Side chain substitutions in a minibinder for a Bradyrhizobium cyclase

The target is an adenylate/guanylate cyclase domain-containing protein from Bradyrhizobium, possibly just one domain of it, with this sequence: MEQEQPVRVGRRLSAIVAADVAGYSRLMGLDEVGTVRTLREHRAVIDVIVARHGGRLVKTIGDGVLLEFPSVVDAVECAVAVQAAMAQRNEGVPVDRRMLFRIGVNLGDILIDGDDILGDGVNVAARLEGIAEPGGICISSSAYEQVRGKVTVEFT

The starting design is an 85-residue minibinder: MRRRRFPRIQAIQVEGGIVVQFEVDAEENIAYIAVIDKDLNILEFYEAEIESEEELEEIERKFEEILRRYGVNPRNLVKEIRVRR

This is the structural model for those sequences.
Amino acid sequence: MEQEQPVRVGRRLSAIVAADVAGYSRLMGLDEVGTVRTLREHRAVIDVIVARHGGRLVKTIGDGVLLEFPSVVDAVECAVAVQAAMAQRNEGVPVDRRMLFRIGVNLGDILIDGDDILGDGVNVAARLEGIAEPGGICISSSAYEQVRGKVTVEFT
Amino acid sequence: MRRRRFPRIQAIQVEGGIVVQFEVDAEENIAYIAVIDKDLNILEFYEAEIESEEELEEIERKFEEILRRYGVNPRNLVKEIRVRR
């Protein structure tokens, strides 16, 4: 007499961050072993920064990550800290070999699926990541409206 | 593999702001250990291919050895495996 699962779809408004490596295939073509090692080292550092800002790793997607934060201010500050740390780690690396991340930040509704998150809020963050410049951060208008006046970063 | 002894990603903060991390990528069959200081310098980094249970156990023992070097009793980690990520 069991269980079935009633499908219970939880929802919440959440701060979502999507990040991946610009030009990953090109870097892999130049040095496969070195690129994989560099990604793993950067990811270890990123994980520390994410934890410091109260975020969690939802999942990895190839060379990218999907993160969730309880506060969009924390998410934006984390994204800025990540890009600063990556810039520091790229010092001394030839420009054509640097691993640069693109980061998208959205505040939006998500569907909760266990430890995973789904839905339009996630899709928007992924699209923003895809259009961000290498080494840059792109945020949605909803995220911008919530952080303007609360963080000390310049927006363009 | 879903039946490993430690979560796929585990990070333990130790004294001095140092973090010891363990990650298993089951899709790539690789595990990593990273030790990172408070200024985000990587102090130690180990990776290993894990194609068998013996190889997974070996890298898990390495992780425990590192934790003990940083003053953490690995038995305490078992009590925390249900912590929300």

The site centers on a target helix that runs through Arg37 to Arg52. Charged residues, including Arg40, Glu41, Arg43 and Asp47, surround a nonpolar patch made of Ala44, Val45, Val48 and Ile49. Nearby are a target strand carrying Leu57 to Thr60 and the acidic pair Asp115 and Asp116. The binder meets this surface with its strands and loops. Both chains have a residue 47, so watch which chain is meant.

Every structure here, and every gain, loss or lack of change in binding, is a computed estimate and not a measurement. Each mutant is made from the working design, the best one so far, and compared with it. All substitutions are in the binder.

What happens when Glu23Tyr, in strand 2, is combined with Glu47Asp, in strand 4? Predicted affinity increases. The binder's Glu23 forms a salt bridge with target Arg43, but also lies close to the like charge of target Asp47. Tyrosine keeps a link to Arg43 through a hydrogen bond while removing that charge. The binder's new Asp47 retains the salt bridge to target Arg40 and now packs against it too. The pose shifts: binder Ile9 comes to rest on target Asp47, and binder Tyr32 packs on target Ala44 and hydrogen bonds to target Asp47. Relief of repulsion is a plausible contributor, but neither substitution is tested alone. Both enter the working design.

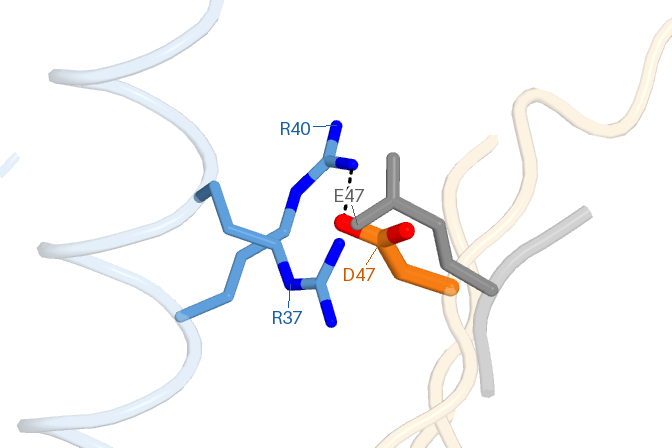
Glu47Asp is shown with target Arg37 and Arg40, with the old side chain gray, the new one orange and target residues blue, as in all the close-ups. Here and below, any dashes link polar atoms that lie close in one sampled model; the description keeps to bonds found in a majority of the models.

How does Gln21Arg, in strand 2, affect the interface? Predicted binding is weaker. The binder's glutamine hydrogen bonds to the backbone of target Ala44. Arginine gives this up to pack against target Asp47 and form a salt bridge with it. The pose moves, and binder Ile9 loses its contact with that same aspartate. An attractive charge pair apparently does not repay the lost backbone bond and packing, so Gln21 stays.

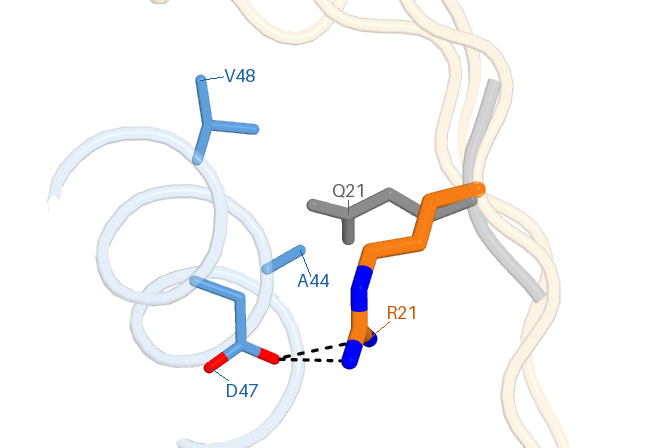
Gln21Arg is shown with target Ala44, Asp47 and Val48.

What does Ile36Arg do in strand 3? Predicted affinity is much lower. The binder's Ile36 lies on target Ala44, Val45 and Val48, in the middle of the nonpolar patch. The mutant cannot be placed on the target with confidence, so there are no new contacts to read. A likely explanation is that a long, charged side chain fits poorly here and is costly to remove from water. The working design keeps isoleucine.

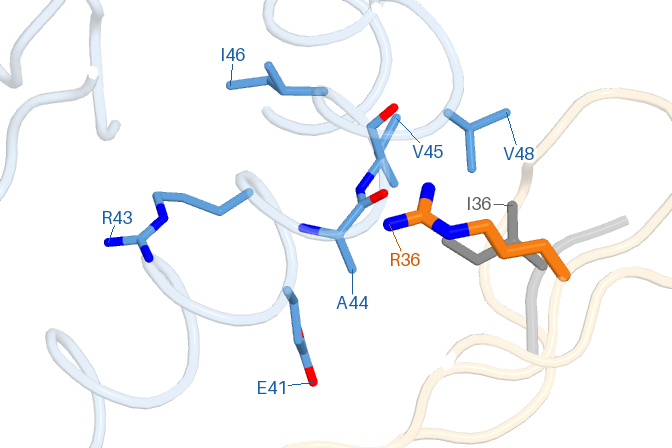
Ile36Arg is shown with the mutant laid onto the earlier pose, near target residues including Ala44, Val45 and Val48.

What follows from lengthening an acidic side chain in strand 2 with Asp25Glu? Predicted binding is reduced. Both the aspartate and the glutamate only graze target Thr60. Elsewhere, the binder's Asp47 gains a salt bridge to target Arg37, which would ordinarily look helpful. These contacts do not explain the decline, and the substitution is dropped.

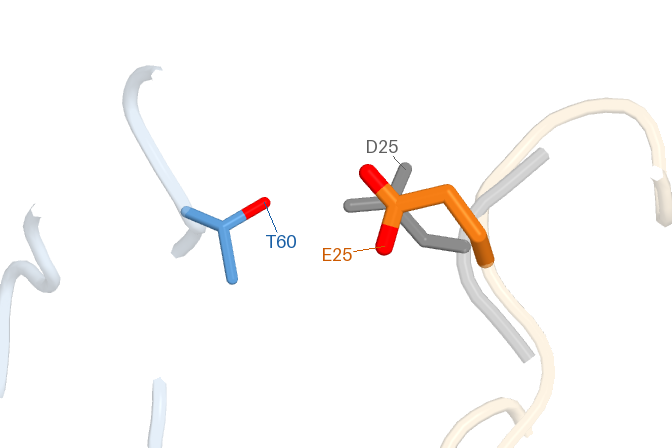
Asp25Glu is shown beside target Thr60.

How does a mutant carrying both Ile36Leu and Phe45Glu fare? Predicted affinity decreases sharply. In the working design, Ile36 covers the target's nonpolar patch, while Phe45, in strand 4, packs against target Arg37, Arg40 and Glu41. No reliable pose emerges for the mutant. Leucine keeps the nonpolar character but branches at a different carbon. Glutamate removes a broad ring that can lie along the target's long side chains, and could place a negative charge near target Glu41. Either change or both may be responsible, and neither is kept.

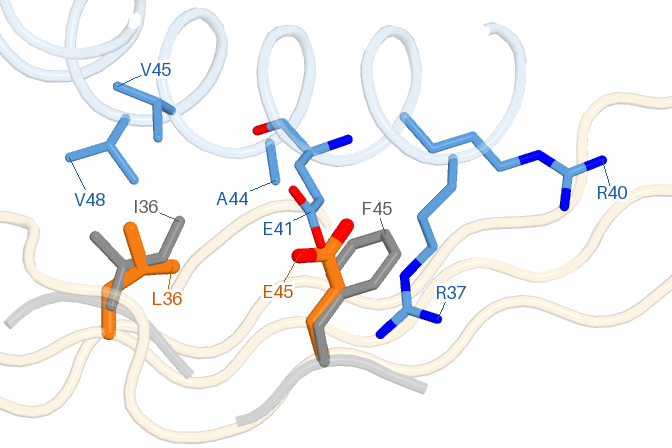
Phe45Glu and Ile36Leu are shown with the mutant laid onto the earlier pose, near target Arg37, Arg40, Glu41, Ala44, Val45 and Val48.

What is the effect of Arg8Ile in strand 1? Predicted binding is essentially unchanged. Neither side chain makes a persistent contact with the target, which probably explains why even a switch from charged to nonpolar matters so little. The binder retains Arg8.

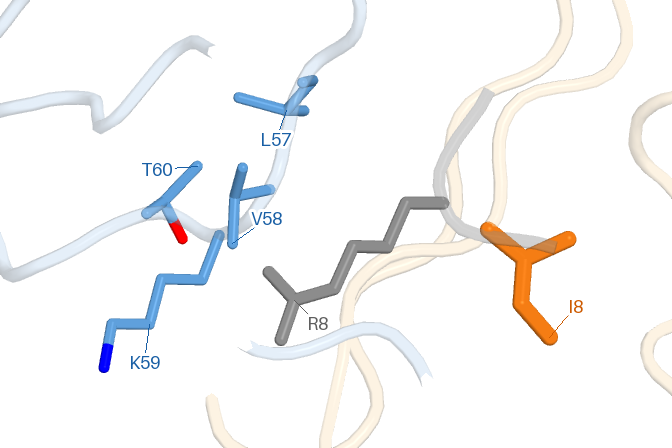
Arg8Ile is shown with target Leu57, Val58, Lys59 and Thr60.

And what of Val83Leu, in the loop at the binder's C-terminal end? Predicted affinity is higher. Neither valine nor leucine touches the target consistently, so the contacts offer no explanation. An effect on the binder's own conformation is possible, but remains a guess. Leu83 joins the working design.

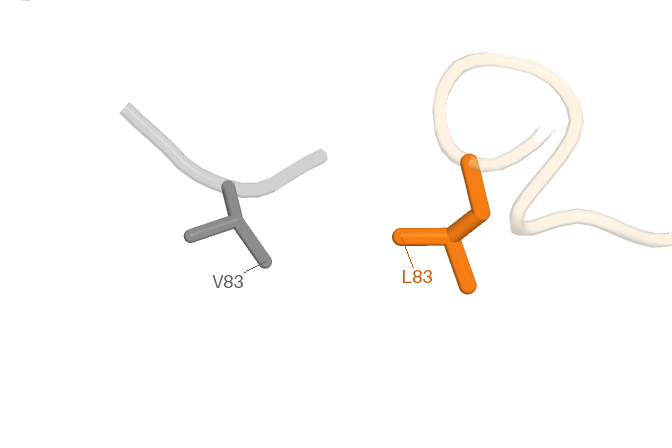
Val83Leu is shown with the old binder laid onto the new pose and no target residue close enough to draw.

What happens when Ala11Leu enlarges a side chain in strand 1? Predicted binding is improved. The binder's alanine has no lasting contact with the target, whereas leucine reaches far enough to brush target Asp47 and Ala51. The added nonpolar surface may help fill the edge of the interface, although the contact is light. Leu11 is carried forward.

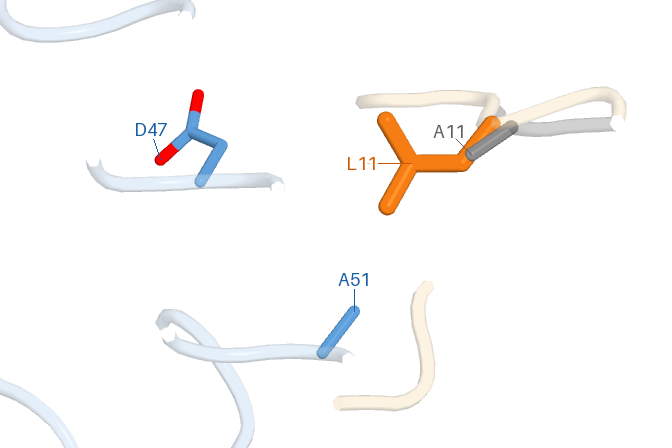
Ala11Leu is shown with target Asp47 and Ala51.

What comes of pairing Leu11Val with Ile42Val, in a binder loop? Predicted binding is far weaker. Val11 no longer holds the light contacts that leucine makes with target Asp47 and Ala51. Ile42 packs on target Glu41 and Val45, but Val42 only skims target Val45 and Arg89. The binder's Gln21 also stops packing against target Ala44. Each substitution removes just one carbon, yet together they seem to loosen the fit along the helix. Their shares of the loss cannot be separated, and the working design keeps Leu11 and Ile42.

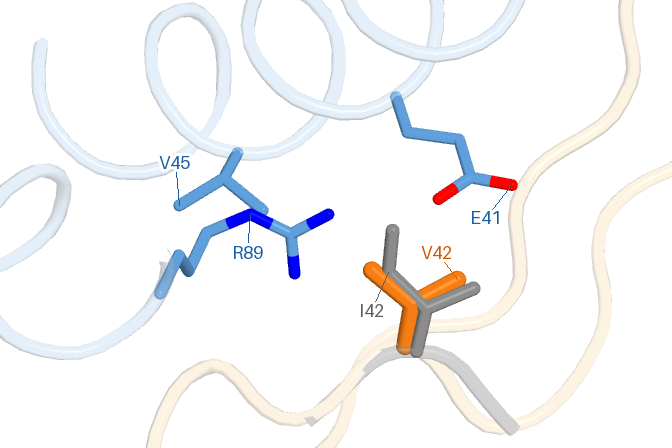
Ile42Val is shown with target Glu41, Val45 and Arg89.

How does Leu11His behave together with Ile36Val? Predicted affinity decreases. Histidine makes fuller contact than leucine, packing on target Asp47, Val48 and Ala51. Val36, however, holds only target Val48 and gives up the contacts that isoleucine makes with Ala44 and Val45. Binder Tyr32 also loses its packing on target Arg40. Thinner coverage of the central patch may outweigh the extra contact at the edge, though the more polar histidine could carry a cost of its own. Both substitutions are set aside.

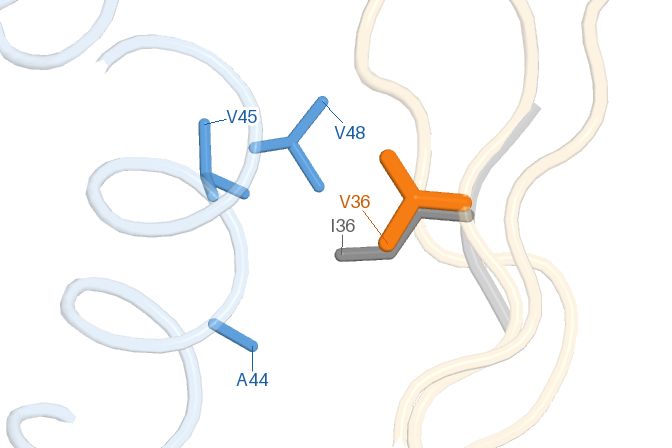
Ile36Val is shown with target Ala44, Val45 and Val48.

What does Arg4His do in the binder's N-terminal loop? Predicted affinity stays about level. Position 4 has no consistent target contact in either model, so this comparison shows no interaction being lost or gained. Arg4 remains.

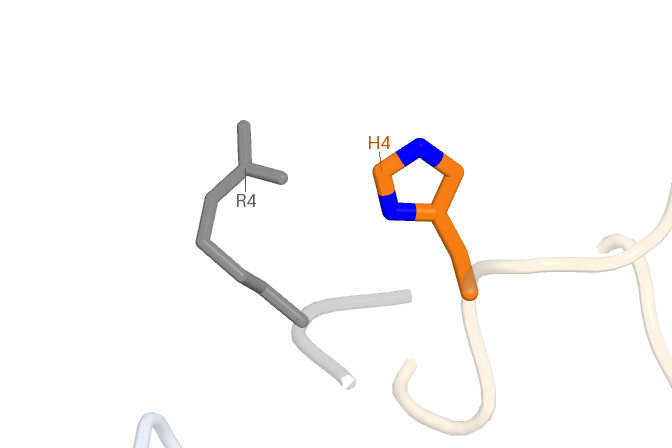
Arg4His is shown with the old binder laid onto the new pose and no target residue near enough to draw.

What is the result of removing a charge with Asp25Asn? Predicted binding is about the same. In the current working design, Asp25 hydrogen bonds to target Thr60, and the similarly sized asparagine does so too. Binder Glu28 gains a hydrogen bond to Thr60 as well, without evident benefit. The bond from position 25 does not appear to need a charge, but there is no gain to carry forward.

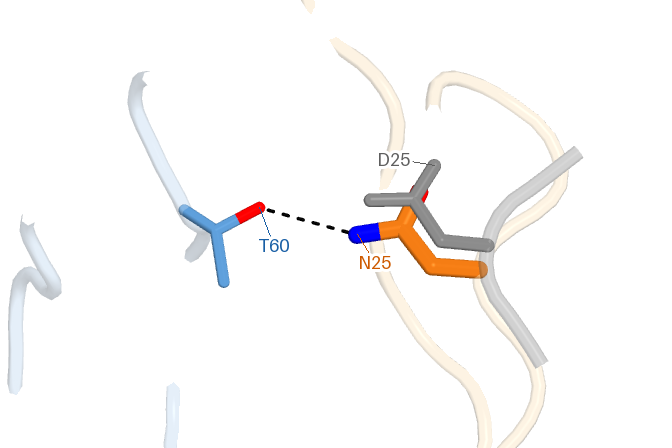
Asp25Asn is shown beside target Thr60.

How does the binder respond to Pro7Leu, in its N-terminal loop? Predicted affinity is lower. Proline packs against target Leu57 and Lys59, while leucine retains only Leu57. Proline's ring also restricts the backbone, so it may hold this loop in a shape that suits the target strand. The working design keeps Pro7.

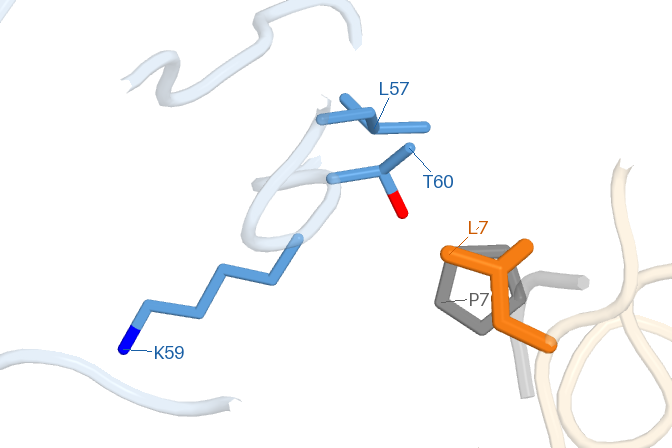
Pro7Leu is shown with target Leu57, Lys59 and Thr60.

What happens with Ala34Val in strand 3? Predicted binding is reduced. The binder's alanine just touches target Ala44, and valine packs on it more fully. However, binder Tyr32 loses its hydrogen bond to target Asp47, and binder Asp47 stops packing on target Arg40. The branched side chain may act as a wedge, improving its own contact while disturbing others. Ala34 is retained.

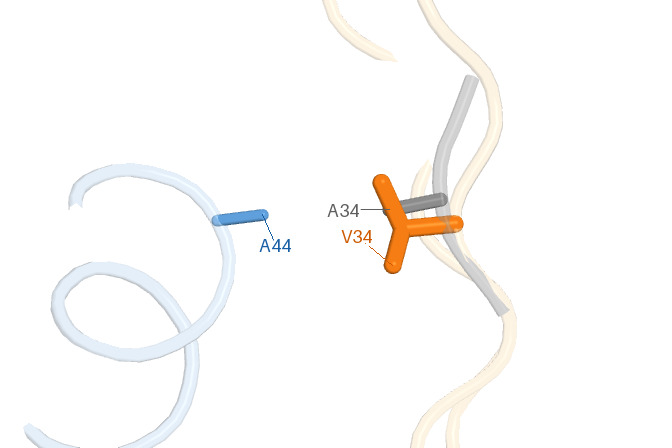
Ala34Val is shown beside target Ala44.

What does Asp25Glu do now that the working design contains Leu11 and Leu83? Predicted binding is effectively unchanged. Aspartate and glutamate each hydrogen bond to target Thr60. Earlier, when both merely grazed that threonine, the same substitution lowered predicted affinity. The difference could reflect the altered background or variability in the estimates. Glutamate helps in neither setting, so Asp25 stays.

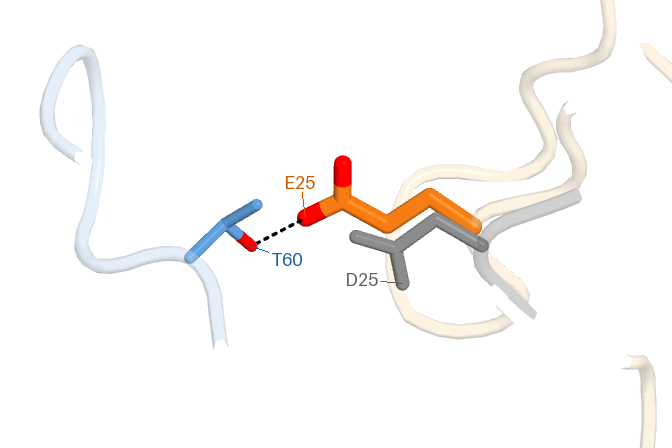
Asp25Glu is shown again with target Thr60.

How does Lys79Pro, in a loop toward the binder's C terminus, turn out? Predicted affinity holds roughly steady. Neither residue keeps in contact with the target, and the loop seems to tolerate both the loss of charge and the stiffer backbone. The substitution is not adopted.

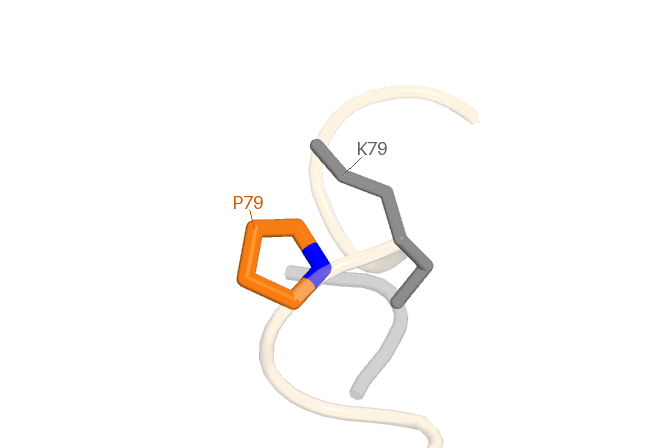
Lys79Pro is shown with the old binder laid onto the new pose and no target residue within drawing range.

What is the effect of Tyr32Trp in strand 3? Predicted binding is stronger. The binder's tyrosine packs on target Arg40 and Ala44 and hydrogen bonds to target Asp47. Tryptophan gives up that bond but extends the packing to target Arg43, against which binder Tyr23 now packs too. Binder Val19 loses its contact with target Val48. Large aromatic rings suit arginine, lying against both its carbon chain and its flat charged end, and this broader packing plausibly outweighs the losses. Trp32 is kept.

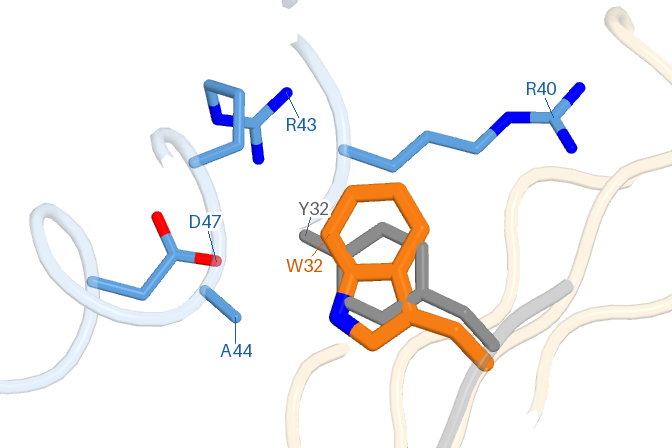
Tyr32Trp is shown with target Arg40, Arg43, Ala44 and Asp47.

The best design overall carries Ala11Leu, Glu23Tyr, Tyr32Trp, Glu47Asp and Val83Leu. Its predicted affinity is much higher than that of the starting design, and its interface is modelled with confidence. Its sequence is: MRRRRFPRIQLIQVEGGIVVQFYVDAEENIAWIAVIDKDLNILEFYDAEIESEEELEEIERKFEEILRRYGVNPRNLVKEIRLRR

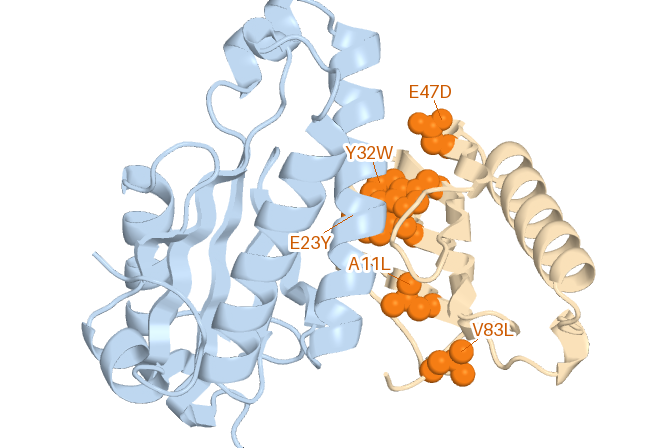
The whole final complex is shown with the target pale blue, the binder pale orange and the side chains that differ from the start as orange spheres.

For this target, the predictions favor a closely fitted nonpolar center bordered by aromatic rings. Binder Ile36, Leu40 and Ile42 cover the patch around target Val45 and Val48, with small Ala34 and backbone-bonding Gln21 beside target Ala44. Binder Trp32, Tyr23, Phe45 and Ile30 lie against the target's arginines, and binder Asp47 and Glu49 form salt bridges with target Arg40. At the margins, binder Pro7 and Ile9 pack on target Leu57, Phe6 lies against target Lys59, Asp115 and Asp116, Arg4 pairs with target Asp115, and the Lys38 backbone bonds to target Arg52. Leucine is favored at binder positions 11 and 83, although neither is a firm contact in the final model.

The predictions argue against arginine at binder positions 21 and 36, added bulk at 34 and leucine in place of Pro7. With less certainty, because these changes come in pairs, they also discourage an acid at 23 or 45 and shortening or reshaping the isoleucines at 36 and 42. Throughout, they favor judging a new contact together with whatever it displaces.